# Fitting a minibinder to ribosomal protein bS16

The site on bS16, a small ribosomal subunit protein from Pseudomonadota, poses a mixed chemical problem: positively charged side chains lie beside aromatic and aliphatic ones, so a binder must accommodate both charge and nonpolar surface. Every structure and outcome here is computed, and none comes from a binding measurement.

Target sequence: MVTIRLARGGAKKRPFYSIVVADKRNKRDGRHIERLGYFNPVANGGEVPLQIDMERVSYWLSQGAQPSERVAHLIKSYSA

Starting binder sequence: GKMSAKALIAMAMDNIDEYYEAKEQLAEQGDEEAAEEDDEDDDDSPNALFALVLEVRAAGGSGAVNSLARRLRRRLRRFRRRLRRLQRRLRHQ

Computed backbone of the complex, before any changes:
Amino acid sequence: MVTIRLARGGAKKRPFYSIVVADKRNKRDGRHIERLGYFNPVANGGEVPLQIDMERVSYWLSQGAQPSERVAHLIKSYSA
Amino acid sequence: GKMSAKALIAMAMDNIDEYYEAKEQLAEQGDEEAAEEDDEDDDDSPNALFALVLEVRAAGGSGAVNSLARRLRRRLRRFRRRLRRLQRRLRHQ
Repeated sequence: MVTIRLARGGAKKRPFYSIVVADKRNKRDGRHIERLGYFNPVANGGEVPLQIDMERVSYWLSQGAQPSERVAHLIKSYSA
Repeated sequence: GKMSAKALIAMAMDNIDEYYEAKEQLAEQGDEEAAEEDDEDDDDSPNALFALVLEVRAAGGSGAVNSLARRLRRRLRRFRRRLRRLQRRLRHQ
């Protein structure tokens, strides 16, 4: 089972997230299969806060990947 | 003295991440009852807090941002109490 989820990067009080495809069972050291984009909730005015490769998202959804609730929310706002 | 909207957003995201980490560890330890107990979909859920973070971001420099930021601060305070309760169960295994 494959999921699309947020992977936390950045530092404390400086959140930055990669949007990644990973095995739901998470059997390894947190490795992911593919990175589909990023979300920076504290982006400044000159920074792009959200970027998603929608072609790759569509591919993984067609393969049965399950987006997390946070990822589903971000995808809806990005493509709306 | 005041906490900025961006500082509140950063704290909220950190606390949401801690929440999911604690839930994952409880499930890994086989305490699935405790891991399921805090999955209620109420105003204090991690999804509700995340939605409010997005509202604060969307308000940006508008006149509504201060009201939304105050609401985020109140929800974050309650969420932190819920989070600390969850983390105590993890240590109590």

The 93-residue binder uses helix 1 to reach target R8, K13, P15, Y17 and P41 through N44. Helix 2 lies against target F39, P49, H73 and L74, and both helices touch target R70. Each mutant is built on and compared with the reference, the best design so far.

## A51G, L54F and R57E

On helix 2, binder A51 grazes target H73, L54 packs against target F39, H73 and L74, and R57 lies on target F39, P41 and P49, hydrogen bonding to the P41 backbone. In simulations, the mutant is predicted to bind far less favorably than the reference.

Binder F54 additionally reaches target L50 and S77, but E57 loses F39 and the hydrogen bond. Those losses, or glycine's weak helix propensity, may outweigh the added packing.

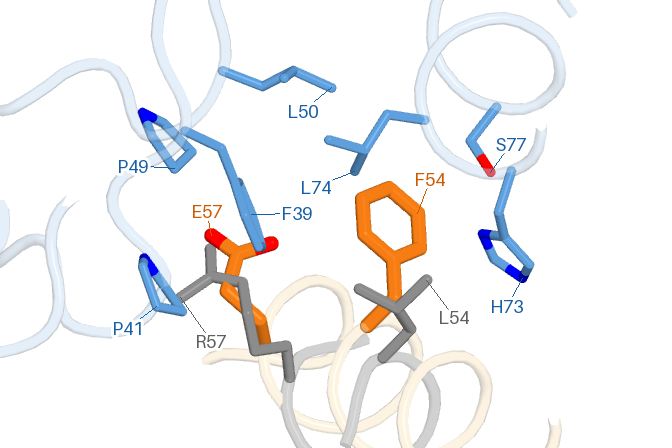
L54F and R57E near target F39, P41, P49 and H73, with old side chains gray, new ones orange and target residues blue. Only one of the repeated predictions is pictured each time, with dashes for its possible hydrogen bonds; the text follows the consensus of the predictions, so the two can differ.

## I9V, I16T and Y20H

On helix 1, binder I9 covers target P41 and V42, while I16 brushes target R70 and Y20 packs against it. These substitutions leave predicted binding about where it was.

Binder V9 keeps only target P41, and T16 and H20 hardly meet target R70. The lost packing seems dispensable, but the reference stays.

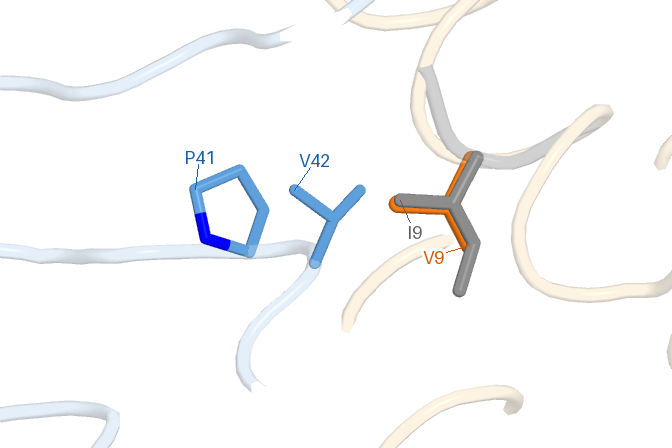
I9V beside target P41 and V42.

## I16N, F50A and R57T

Binder I16 skims target R70, F50 sits against target F39, R70 and L74, and R57 spans target F39, P41 and P49. The mutant's interface is predicted to bind far worse.

No reliable pose emerges, so new contacts cannot be read. Shrinking both helix 2 side chains plausibly removes too much packing.

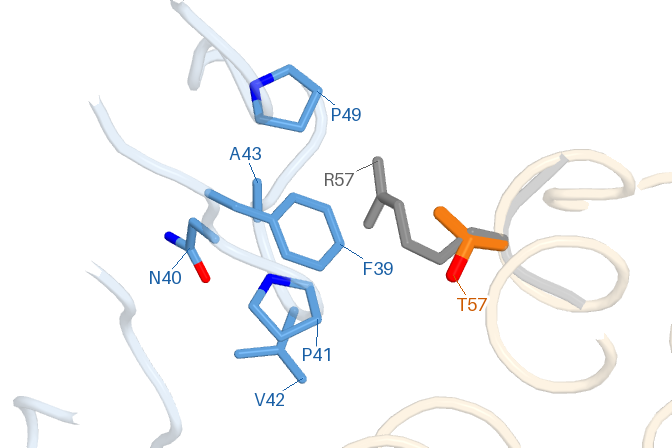
R57T, overlaid on the earlier pose, near target F39, P41 and P49.

## Y20E and N47R

Binder Y20 rests on target R70, and N47, on helix 2, packs and hydrogen bonds with target E69. With these substitutions, the modelled complex seems more tightly bound.

Binder E20 forms a salt bridge with target R70, whereas R47 only grazes target E69. Charge pairing is the likelier explanation, though neither substitution is isolated. Both enter the reference.

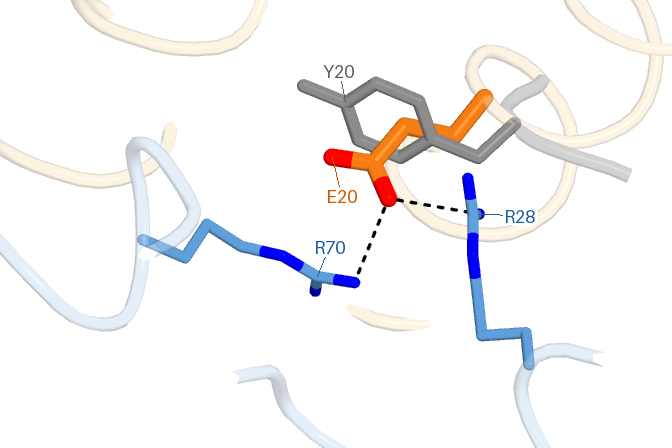
Y20E with target R28 and R70.

## D38K, R57H and G63A

Binder loop residues D38 and G63 have no lasting target contact, while R57 packs on target P41 and P49 and bonds to the P41 backbone. Put simply, the mutant is predicted to stick less tightly.

The loop positions stay out of contact, and binder H57 retains only target P49. Leaving P41 may be the cost, which a new salt bridge from binder R47 to target E69 does not offset.

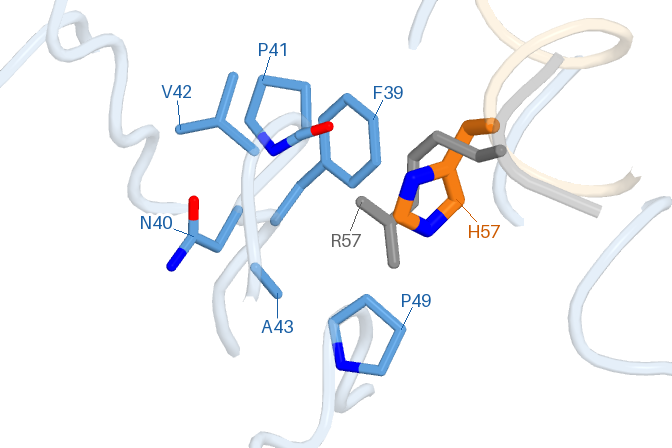
R57H near target P41 and P49.

## A10Y and L54M

Binder A10, on helix 1, nestles against target K13 and P15, and L54 meets target F39, H73 and L74. The mutant is predicted to bind less favorably than the reference.

Binder M54 keeps leucine's partners, but Y10 loses target K13. Nearby, binder M13 slips off target P15 and D14 loses its hydrogen bond to the target K13 backbone, suggesting that the ring displaces helix 1.

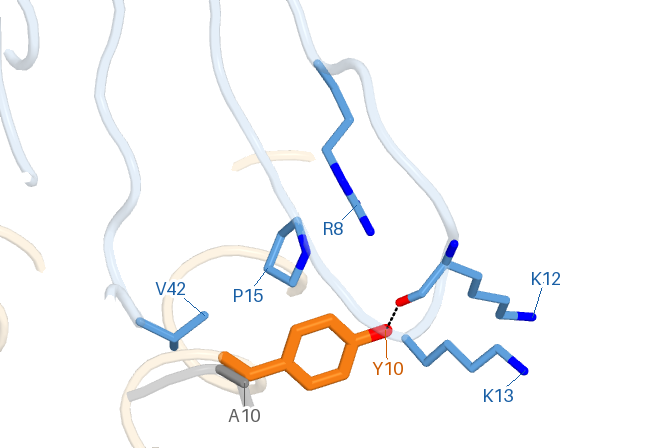
A10Y beside target K13 and P15.

## K6W, E20D and R57I

Binder K6, on helix 1, touches target V42, E20 pairs with target R70, and R57 engages target P41 and P49. Placed in the reference, these substitutions shift predicted binding unfavorably.

Binder W6 and D20 keep the old partners, while I57 packs on target F39 and P41 without a hydrogen bond. Binder D17 loses its salt bridge to target R70. These contacts identify no clear cause.

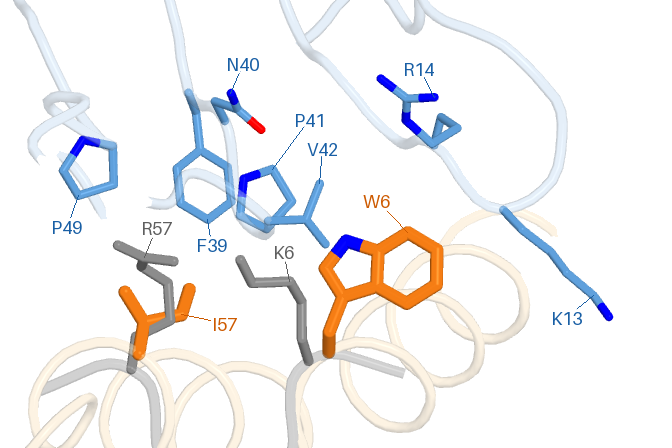
R57I and K6W near target F39, P41 and V42.

## A10V, F50Y and R57H

Binder A10 contacts target K13 and P15, F50 contacts target F39, R70, H73 and L74, and R57 contacts target P41 and P49. This interface is computed to bind far worse.

Binder V10 adds target V42, and H57 adds target F39. Binder Y50 hydrogen bonds to the target R70 backbone but leaves F39 and L74. A hydroxyl may suit this nonpolar patch poorly, though the other substitutions could contribute.

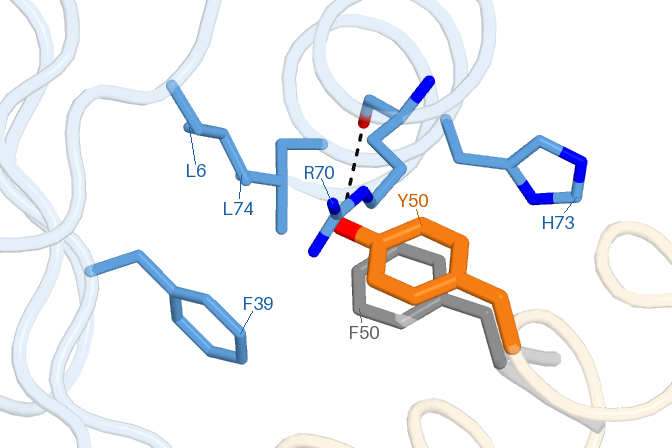
F50Y among target F39, R70, H73 and L74.

## L52A, L54M and R57I

On helix 2, binder L52 makes no persistent contact, L54 covers target F39, H73 and L74, and R57 reaches target P41 and P49. With these substitutions, the predicted complex seems more tightly bound.

Binder A52 remains uninvolved, M54 preserves leucine's contacts, and I57 packs on target F39 and P41. Isoleucine plausibly suits those nonpolar rings. L54M and R57I each appeared in a mutant predicted to be weaker, so their companions evidently matter. All three are carried forward.

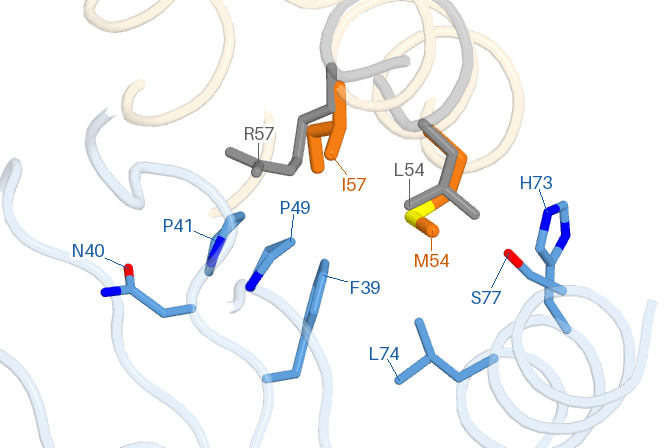
L54M and R57I against target F39, P41, H73 and L74.

## A10L, E21Y and F50Y

Binder A10 adjoins target K13 and P15, E21 on helix 1 brushes target R28, and F50 lies among target F39, R70, H73 and L74. The mutant is expected to stick far less tightly.

Binder L10 trades target K13 for V42, Y21 finds no steady partner, and Y50 loses target F39. Binder M13 again leaves target P15, consistent with crowding at position 10.

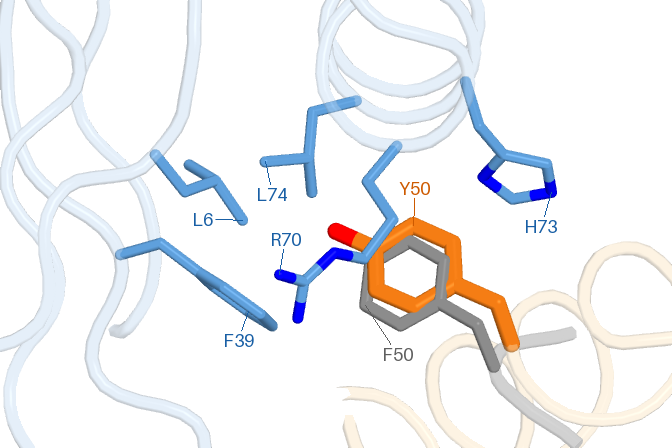
F50Y near target F39, R70, H73 and L74.

## A10Y, M13R and F50E

Binder A10 and M13 share target P15, with M13 also covering target Y17 and P41, while F50 occupies the patch around target F39 and L74. In simulations, the mutant's predicted binding is far less favorable.

Its pose is too uncertain to assign contacts. Burying charges against nonpolar surface is probably costly, as may be the bulk at position 10.

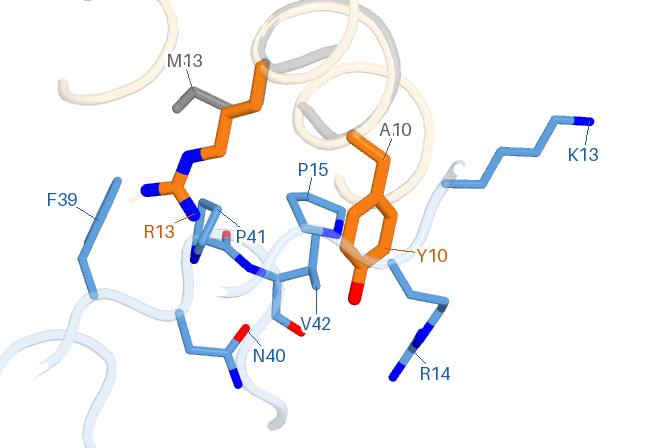
A10Y and M13R, overlaid on the earlier pose, near target K13, P15 and P41.

## E20Y, F50Y and A52T

Binder E20 now bridges target R28 and R70, F50 packs around target F39 and L74, and A52 has no stable contact. These substitutions move computed binding in an unfavorable direction.

Binder Y50 keeps phenylalanine's partners and T52 gains none. Binder Y20 packs on target R70 and hydrogen bonds to target E69, which probably repays the lost salt bridges poorly.

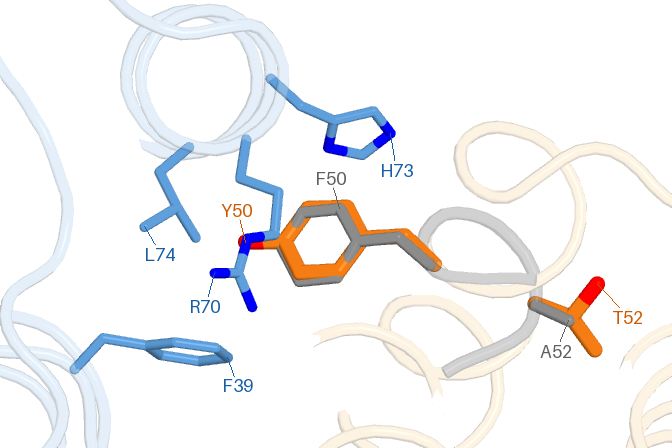
F50Y and A52T, with target F39, R70, H73 and L74.

## D17G, E21D and R47A

Binder D17, on helix 1, forms salt bridges with target R8 and R70, and both packs and hydrogen bonds with target Y17. Binder E21 grazes target R28, and R47 pairs with target E69. The mutant's interface is predicted to bind far worse.

Binder D21 gains a salt bridge to target R28, but G17 abandons the aspartate's network and A47 scarcely reaches target E69. The lost network looks the likeliest cause.

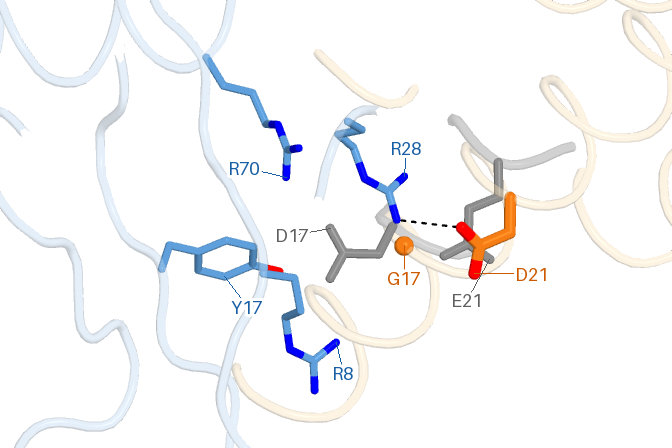
D17G and E21D near target R8, Y17, R28 and R70.

## A10V, R47N and F50Y

Binder A10 meets target K13 and P15, R47 pairs with target E69, and F50 contacts target F39, R70, H73 and L74. The modelled complex seems far more loosely bound.

Binder V10 and Y50 keep the same partners, while N47 touches target E69 without a salt bridge. These modest changes do not readily explain so large a drop.

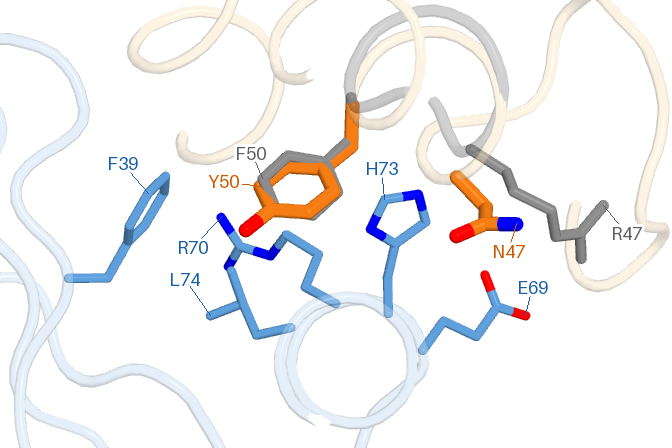
F50Y and R47N near target F39, E69, R70 and L74.

## I16L, D17S and E18Q

On helix 1, binder I16 leans on target R70, D17 links target R8, Y17 and R70, and E18 has no consistent partner. Put simply, the mutant is predicted to stick far less tightly.

Binder L16 only skims target R70, Q18 stays unengaged, and S17 just brushes target Y17. Short, neutral serine apparently cannot replace a carboxylate between arginines.

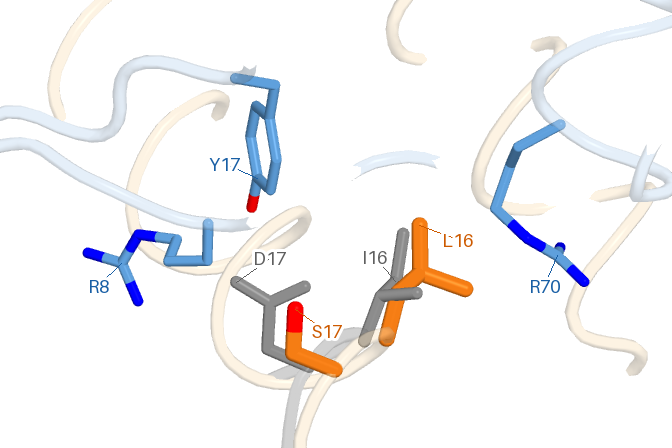
D17S and I16L near target R8, Y17 and R70.

## A10Q, F50T and A51D

Binder A10 touches target K13 and P15, F50 spans target F39, R70, H73 and L74, and A51 grazes H73. The mutant is computed to bind far less favorably than the reference.

Binder Q10 hydrogen bonds to the target K13 backbone and D51 to target H73, but T50 retains only H73. The polar gains seem insufficient to replace the nonpolar packing.

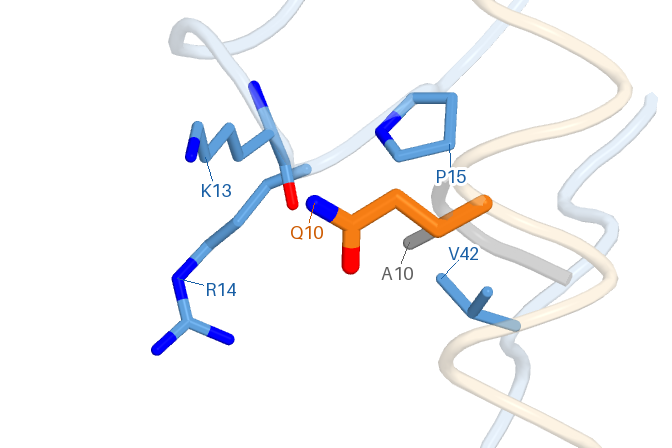
A10Q beside target K13, P15 and V42.

## M13W, D17F and E21W

Binder M13 covers target P15, Y17 and P41, D17 pairs with target R8 and R70, and E21 brushes target R28. These substitutions shift predicted binding sharply for the worse.

Binder W13 spreads to target L6, F39, R70 and L74, F17 packs on target L6, R8, Y17 and R28, and W21 rests on R28. Broader contact apparently cannot compensate for losing the salt bridges at position 17.

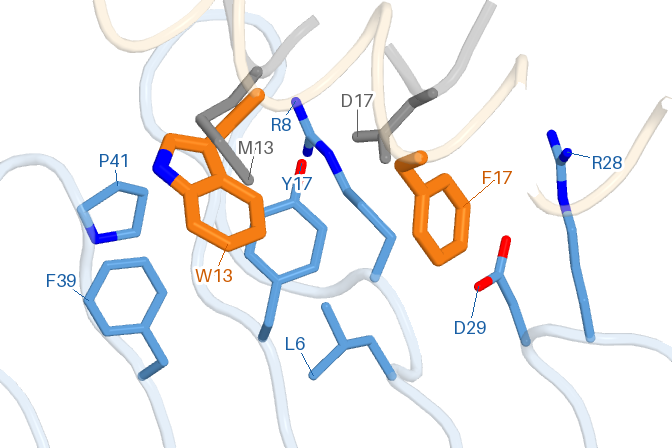
M13W and D17F among target L6, R8, Y17 and F39.

## D14N, E20D and F50L

Binder D14 pairs with target R8 and hydrogen bonds to the target K13 backbone. Binder E20 bridges target R28 and R70, and F50 contacts target F39, R70, H73 and L74. This interface is predicted to bind better.

Binder N14 hydrogen bonds to target R8 and the K12 backbone, and D20 packs and pairs with target R70. Binder L50 keeps target R70 and H73, while M13 gains target F39. Repacking may help, but binder D17 loses its bridge to target R70, and the contacts leave the gain largely unexplained. All three are kept.

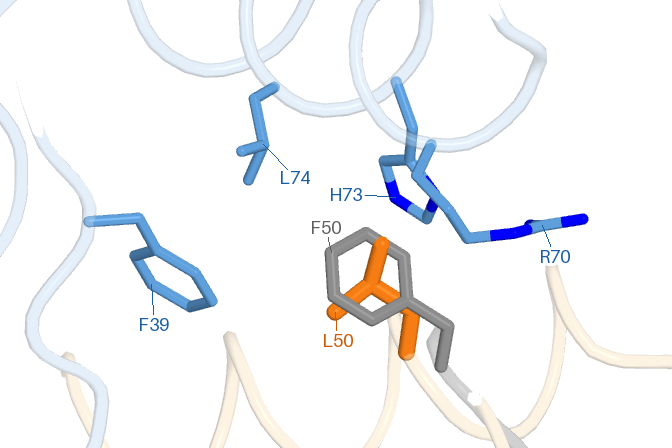
F50L near target F39, R70, H73 and L74.

## What bS16 asks of a binder

The best design carries D14N, Y20D, N47R, F50L, L52A, L54M and R57I relative to the start. It is predicted to bind far better, with a confidently modelled interface.

Final binder sequence: GKMSAKALIAMAMNNIDEYDEAKEQLAEQGDEEAAEEDDEDDDDSPRALLAAVMEVIAAGGSGAVNSLARRLRRRLRRFRRRLRRLQRRLRHQ

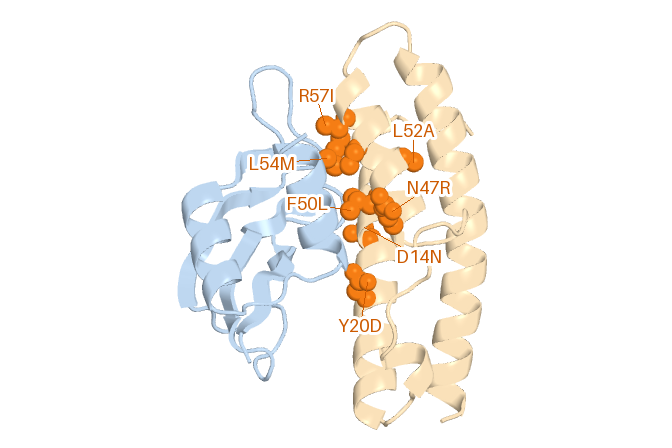
The final complex, with the target pale blue, the binder pale orange and side chains differing from the start as orange spheres.

Because substitutions came in groups, these preferences are inferences. The predictions favor acidic side chains facing the target's arginines: aspartate at binder position 17 for target R8 and Y17, and aspartate or glutamate at 20 for target R70. Neutral asparagine can serve at binder position 14.

They also favor moderately sized nonpolar side chains: binder M13 over target P15, Y17, F39 and P41, leucine or phenylalanine at 50 against target R70 and H73, methionine or leucine at 54 against target F39 and L74, and isoleucine at 57 against target F39, P41 and P49.

Binder position 10 appears to need alanine, since every mutant enlarging it is predicted to bind worse. The predictions likewise discourage removing binder D17, placing tyrosine or a small or charged residue at 50, and adding aromatic bulk at the expense of charge pairing.